# Reshaping a minibinder for an FMN reductase-like protein

A lysine on one of the target's loops offers a binder two kinds of chemistry: a hydrocarbon stem to lean on and a positive tip to pair with. The target is an NADPH-dependent FMN reductase-like domain-containing protein, and the binder is a 63-residue minibinder with three helices.

Target sequence: MTSIGIIAGSTRPGAFNPQVVSWVKEQLDAADVDSTVINFADYNLPVLDEEIPGGAHKYANEHTKAWGAALEPFDGYILVTPEYNHSVPGPLKNAIDFVGSEFAHKPVAFVSYGADKGVRAVEAWRSVFANFRAATVRDVAAFSIFTDATDGTFTPQEVSTAPFAGLLKDLLAWAEGFAVVRDRLTAQMVG

Starting binder: SEERKRVIEEVLEIFEDNEDMSPHNGLIPYDYYVFQYPELKDDLRELFREKIRELIRRRRRRR

The predicted pose of the binder on its target:
């Protein structure tokens, strides 16, 4: 059974993120997809304090070990991300900078939001996840804080939610395909 | 050499600290260590092969 991690992407007070995350969880539940919400804020990560890059998986701190363990057991991910200053949000980028090996040879899809639907943040994230050997899904469900919200409440328009079906279709297919890729690479190493 | 011993110990600690990680997740650090210490490539390949085989056996026992 394919399992999907939904990564919560904000710690800003009064944040819109939890509402978008809940919506994503509801979509996956309605599609009968095994999913878990992973909120990086629960791991109390300080500003990056790992000497060795995350690709080595040589974590010195217990907070890093816990965070990496929470991320690892999934076949694919949905990152729910705002756009801050035309780029990725600092706290989420900091959390992602702690790790890396957990995403290798797995698909990552994006659900974004912001004044311009968060699309610039998504493109910046693609470069980050490419470095981790992850594959990023092309379709994005992108939401405007102006037209997909009413007085701070997430009220997504149909035109904004419509891409999610294609996003999910690709994510699930890639998650199954990349499980085969991971098995092959492991077999080649031990072979 | 002293560097060789330190690097091998560091790698062993990865596997000691992460007994439950997937065999594939255990493979990813190999690329990092070969990039950082290319002169140890053969030693690293043998070590990672052994440790990943152990993870595969552990995962199979849990199934």
């Amino acid at each position: 059974m394919t399992s999907i991690g939904i990564i919560a992407g904000s710690t800003r007070p009064g944040a819109f993120n939890p509402q978008v995350v809940s919506w994503v969880k509801e979509q996956l539940d309605a599609a009968d997809v095994d999913s878990t919400v992973i909120n990086f804020a629960d791991y109390n990560l300080p500003v990056l304090d790992e000497e060795i890059p995350g690709g080595a998986h040589k974590y010195a701190n217990e907070h890093t070990k816990a965070w990496g363990a929470a991320l690892e057991p999934f076949d694919g991910y949905i990152l729910v991300t705002p756009e801050y200053n035309h780029s990725v949000p600092g706290p989420l980028k900091n959390a992602i900078d702690f790790v890396g090996s957990e995403f290798a040879h797995k698909p990552v899809a994006f659900v974004s939001y912001g004044a311009d639907k968060g699309v610039r943040a998504v493109e910046a994230w693609r470069s980050v996840f490419a470095n981790f050997r992850a594959a990023t899904v092309r379709d994005v469900a992108a939401f405007s804080i102006f037209t997909d919200a009413t007085d701070g409440t997430f009220t997504p328009q149909e035109v904004s939610t419509a891409p999610f079906a294609g996003l999910l279709k690709d994510l699930l297919a890639w998650a199954e395909g990349f499980a085969v890729v991971r098995d092959r690479l492991t077999a080649q190493m031990v072979g | 050499s002293e560097e060789r011993k330190r690097v091998i110990e560091e790698v062993l600690e990865i596997f000691e600290d992460n007994e439950d990680m997937s065999p594939h997740n255990g493979l990813i650090p190999y690329d990092y260590y070969v990039f950082q210490y290319p002169e140890l490539k053969d030693d690293l390949r043998e070590l990672f092969r052994e440790k990943i085989r152990e993870l595969i056996r552990r995962r199979r026992r849990r199934r």

Every structure and binding outcome here is computed by prediction, and none is measured. All substitutions are in the binder. Each variant is made from and compared with the running best, initially the starting design, and only a predicted gain carries substitutions forward.

## I14D

What happens when I14D puts a negative charge on helix 1?

Prediction: A loss. Ile14 rests against target Lys58, and aspartate keeps that contact while adding a salt bridge. However, binder Glu13 loses its own bridge to that lysine, and binder Asn18 its hydrogen bond to target His57. The new pairing may cost more than it returns.

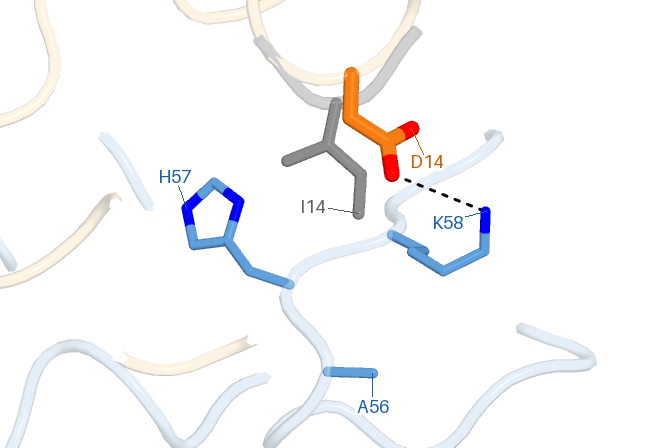
I14D near target Ala56, His57 and Lys58, with the old side chain gray, the new one orange and target residues blue. Dashes in these pictures mark polar contacts in a single prediction; the description keeps to bonds found in a majority of the models.

## I14D and N25S

How does I14D fare with N25S in helix 2?

Prediction: The pair gives a loss. Asn25 touches target Glu72 and hydrogen-bonds to target Ser101, whereas the shorter serine bonds only to Glu72. Binder Asp14 and Glu10 pair with target Lys58, but the binder's Glu13 and Asn18 contacts disappear again.

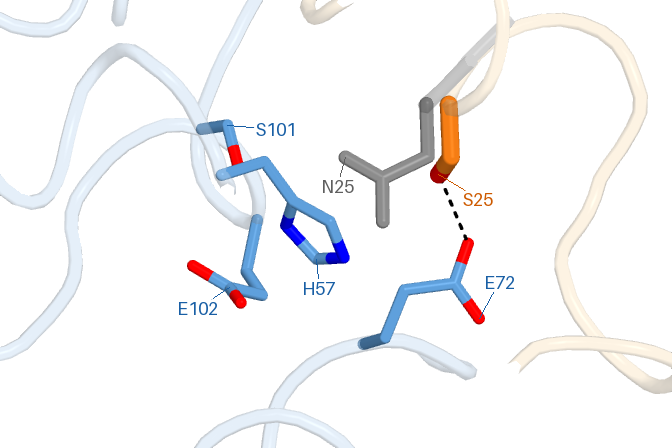
N25S with target His57, Glu72, Ser101 and Glu102.

## S22E

What does S22E do in the loop after helix 1?

Prediction: It brings a loss. Serine hydrogen-bonds to target Glu72. Glutamate bonds there through its backbone but brings negative charges together, and repulsion is a likely cost.

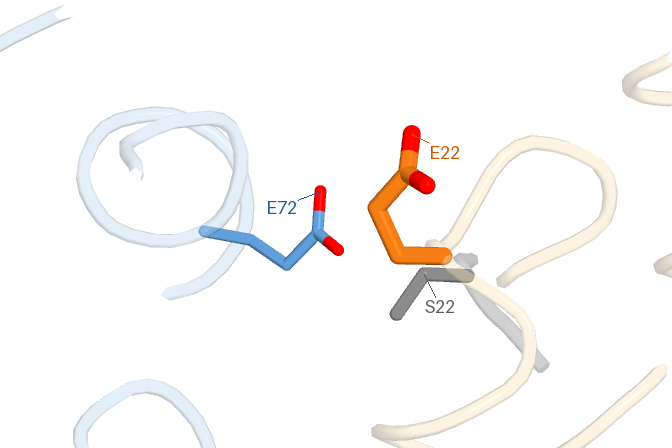
S22E beside target Glu72.

## I14D and N18Q

Suppose I14D comes with the loop substitution N18Q: what follows?

Prediction: A loss follows. Asp14 bridges to target Lys58 as binder Glu13 lets go. The longer amide of Gln18 lies against target His57 without the hydrogen bond that asparagine makes.

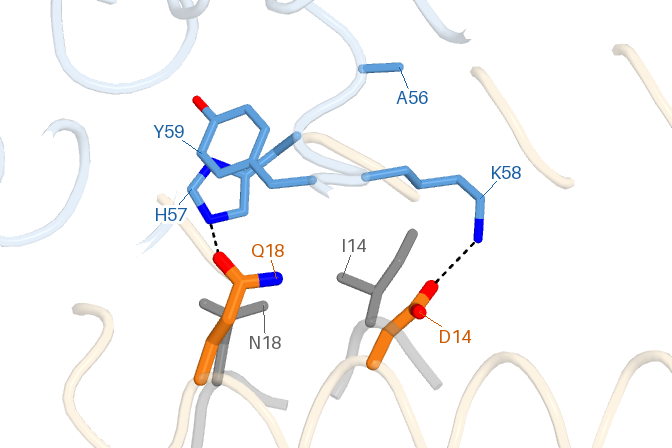
I14D and N18Q with target Ala56, His57, Lys58 and Tyr59.

## N18Q and I28F

And if N18Q accompanies I28F in helix 2?

Prediction: The result is a loss. Gln18 now hydrogen-bonds to target His57 and the backbone of target Tyr59. Phe28 keeps isoleucine's contacts with target Ser101 and Ala104 and adds Ala56. Binder Glu13 leaves target Lys58, but the contacts do not clearly explain the outcome.

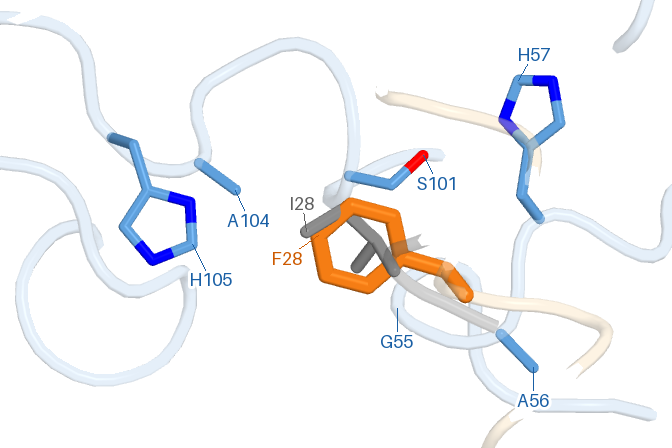
I28F among target Ala56, Ser101, Ala104 and His105.

## H24T

What comes of H24T, early in helix 2?

Prediction: A large loss. His24 fits against target Ala104, His105 and Arg182 and hydrogen-bonds to His105. With threonine, the binder cannot be placed reliably. A short, branched side chain probably cannot match the ring's reach and bonding geometry.

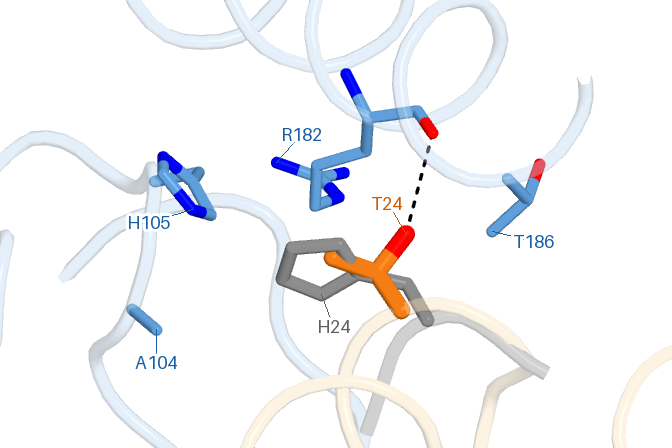
H24T with target Ala104, His105, Arg182 and Thr186.

## I14D, I28F and F35S

What if I14D and I28F are combined with F35S in helix 2?

Prediction: A gain, and all three enter the running best. Asp14 trades packing for a salt bridge with target Lys58, and Phe28, like isoleucine, lies on target Ser101 and Ala104. Neither residue at position 35 holds a lasting target contact. Binder Met21 and Ser22 newly settle against target His57 and Glu72, respectively. I14D and I28F both appear in earlier predicted losses, but F35S is never tried alone, so the credit belongs to the combination.

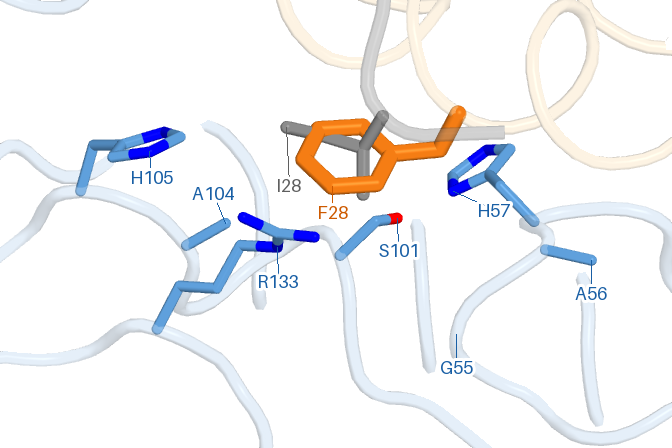
I28F with target Ser101, Ala104, His105 and Arg133.

## P23T and Y32M

How does the design respond to P23T and Y32M in helix 2?

Prediction: With a large loss. Pro23 only grazes target Thr186, while Tyr32 covers the target's Ile52, Ala56 and Lys58. No dependable bound arrangement emerges afterward. Losing the broad aromatic face, proline's rigidity, or both could be responsible.

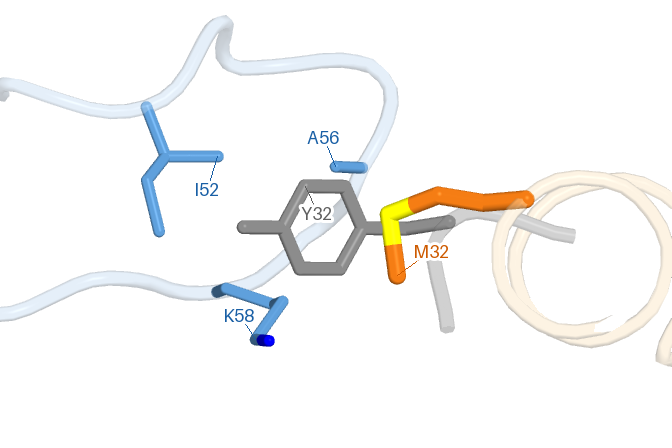
Y32M against target Ile52, Ala56 and Lys58.

## N25S

What does N25S do by itself?

Prediction: Essentially no change, so it is not kept. Here Asn25 touches target His57 and Ser101, while serine's hydroxyl hydrogen-bonds to target Glu72 and Ser101. Binder Arg59 loses its salt bridge to that glutamate, perhaps offsetting the new bonds.

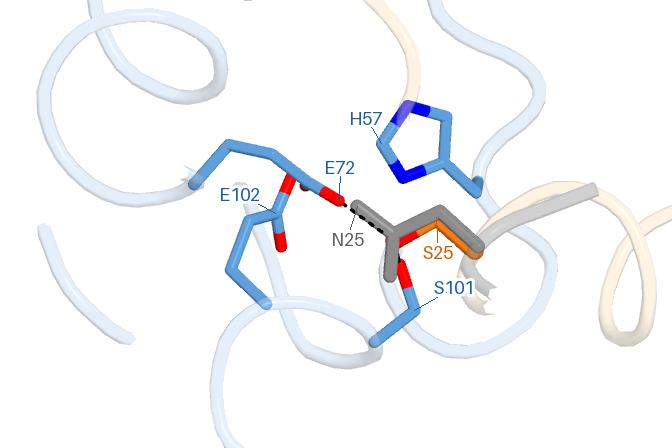
N25S near target His57, Glu72 and Ser101.

## F48I and R49H

Where do F48I and R49H, neighbors in helix 3, take the design?

Prediction: To a large loss. Phe48 brushes target Met189 and Arg49 leans on target Val190, but the variant has no trustworthy placement. Arginine's reach may matter, or phenylalanine may support the binder's fold.

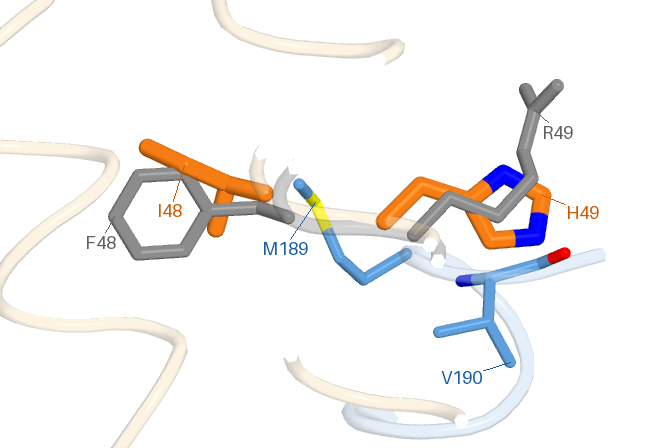
F48I and R49H by target Met189 and Val190.

## P29L

What happens when P29L replaces a proline within helix 2?

Prediction: A gain, and Leu29 joins the running best. Proline touches target His57. Leucine instead rests on target Lys58 and makes a backbone-to-backbone hydrogen bond with target Ala56. Proline lacks an amide hydrogen, so restoring an ordinary backbone plausibly helps, along with the new packing.

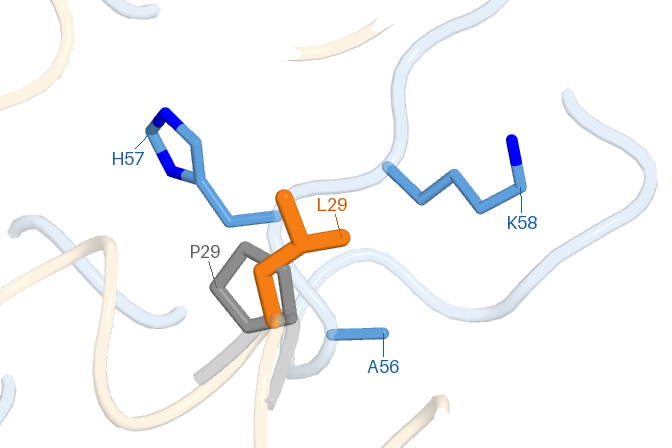
P29L beside target Ala56, His57 and Lys58.

## D14Q and I52F

How about D14Q together with I52F in helix 3?

Prediction: The loss is large. Neutral Gln14 still touches target Lys58 but gives up the salt bridge. Binder Phe52 keeps isoleucine's contact with target Val190 and adds Met189, while binder Arg53 loses its hydrogen bond to that valine's backbone. Either the missing charge or the added bulk could be at fault.

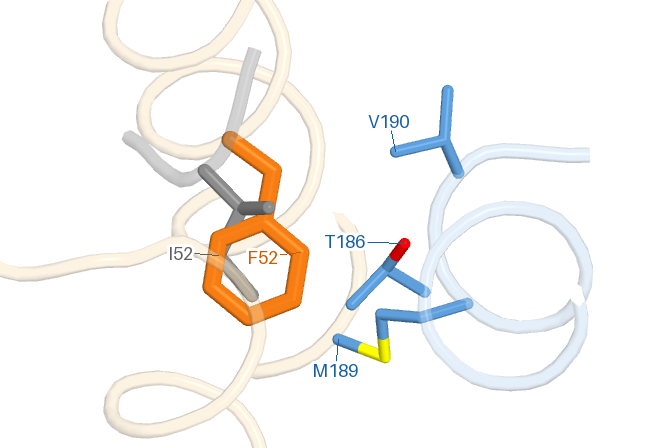
I52F with target Thr186, Met189 and Val190.

## N18Q, I52V and I56V

What results from N18Q plus I52V and I56V, which trim helix 3?

Prediction: Little difference, and the running best stands. Gln18 preserves hydrogen bonding to target His57 and reaches target Lys65. Val52 touches target Met189 as well as Val190, but Val56 leaves Val190 and only skims target Thr186. These shifts may cancel.

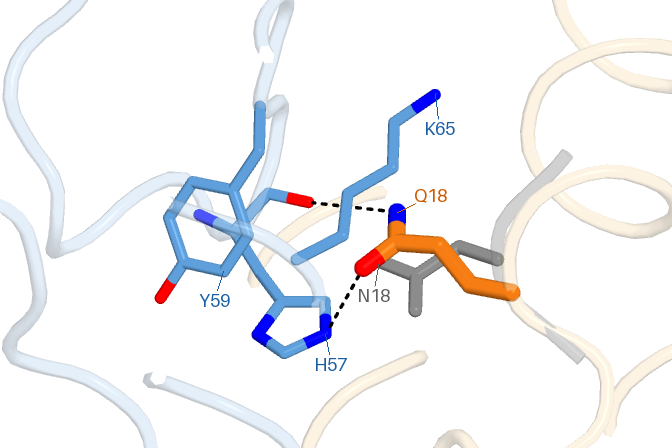
N18Q with target His57, Tyr59 and Lys65.

## N25S and R59E

What if N25S is paired with R59E in helix 3?

Prediction: Together they yield a gain, and both are kept. Ser25 retains asparagine's contact with target His57 and hydrogen-bonds to target Glu72 and Ser101, where asparagine bonds to Ser101's backbone. Glu59 gives up arginine's bridge to target Glu72 and finds no stable partner. Removing arginine may leave that glutamate freer for serine, although N25S alone, on an earlier running best, also displaces the bridge without a predicted gain.

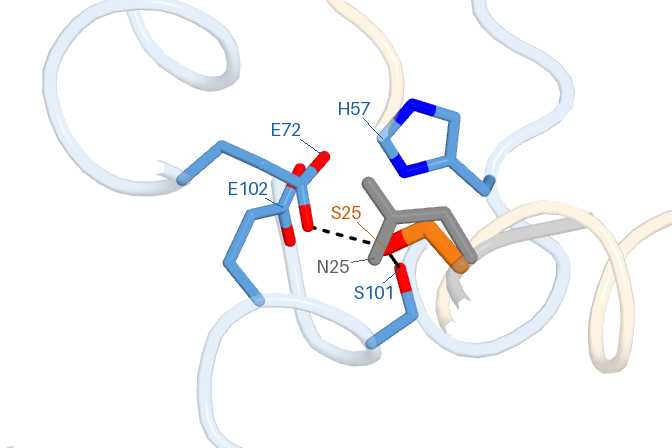
N25S among target His57, Glu72, Ser101 and Glu102.

## L27A and F28Y

What do L27A and F28Y do in helix 2?

Prediction: They produce a loss. Leu27 spans target Leu185, Thr186 and Met189, while alanine scarcely reaches the methionine. Tyr28 stays on target Ser101 and Ala104 but loses phenylalanine's contact with Arg133. Reduced nonpolar packing is a plausible cause, though neither substitution is isolated.

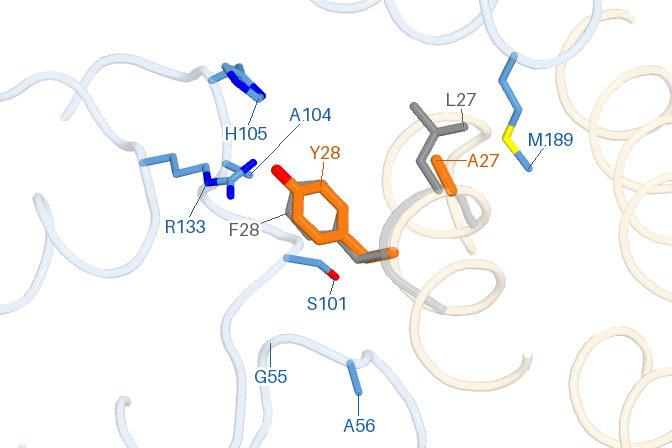
L27A and F28Y with target Ser101, Ala104, Arg133 and Met189.

## S22N, L29A and Y30T

How do S22N in the loop and L29A and Y30T in helix 2 play out?

Prediction: As a large loss, with no convincing complex. Beforehand, Ser22 hydrogen-bonds to target Glu72, Leu29 engages target Ala56 and Lys58, and Tyr30 lies on target Met189. Shrinking the leucine and tyrosine may remove too much packing, and asparagine may fit the loop poorly.

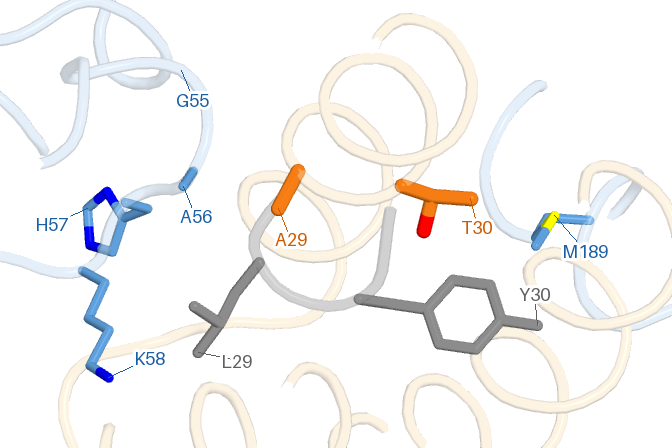
L29A and Y30T with target Ala56, Lys58 and Met189.

## E19P and K41R

What is the effect of E19P in the loop and K41R in helix 3?

Prediction: The design holds level, and neither is kept. Neither position makes lasting contact with the target before or after, which may explain the tolerance.

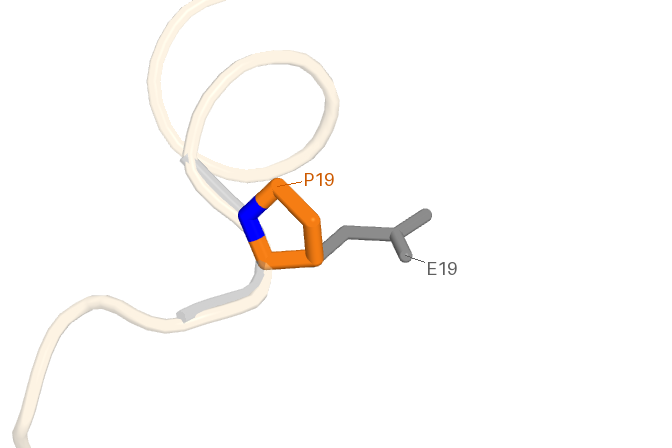
E19P, with no target residue near enough to draw.

## The resulting design

The overall best carries I14D, N25S, I28F, P29L, F35S and R59E. It shows a large predicted gain over the start, and its interface is modelled with confidence.

Final binder: SEERKRVIEEVLEDFEDNEDMSPHSGLFLYDYYVSQYPELKDDLRELFREKIRELIRRERRRR

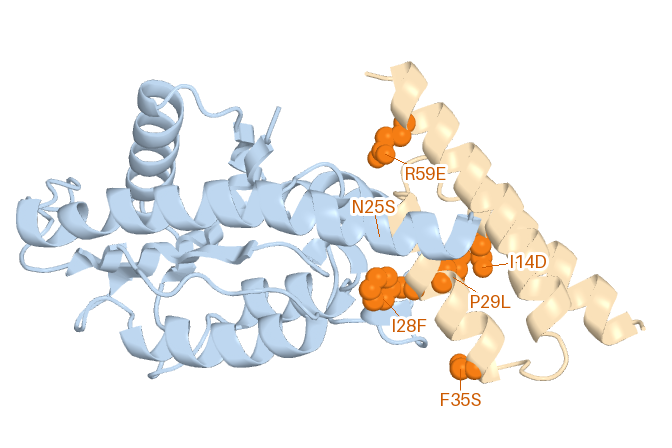
The whole final complex, with the target pale blue, the binder pale orange and side chains that differ from the start as orange spheres.

## What does this target want from a binder?

The predictions favor an interface centered on helix 2. His24, a ring that both packs and hydrogen-bonds, and leucine in place of proline at 29 each have support from a single substitution. Combined variants suggest keeping large nonpolar or aromatic side chains at binder positions 27, 28, 30 and 32.

Around that center, the favored design offers serines at 22 and 25 to target Glu72, and acidic residues at 10, 14 and 17 to target Lys58 and Lys65. Asp14 and Ser25 accompany predicted gains only in combination. On helix 3, binder Arg45, Arg49 and Arg53 hydrogen-bond to the target backbone from Gln188 to Val190, while binder Ile52 and Ile56 cover that valine.

The predictions argue against an acid at binder position 22, against shrinking helix 2's large packing side chains, and against assuming that an added contact helps when its neighbors may lose theirs.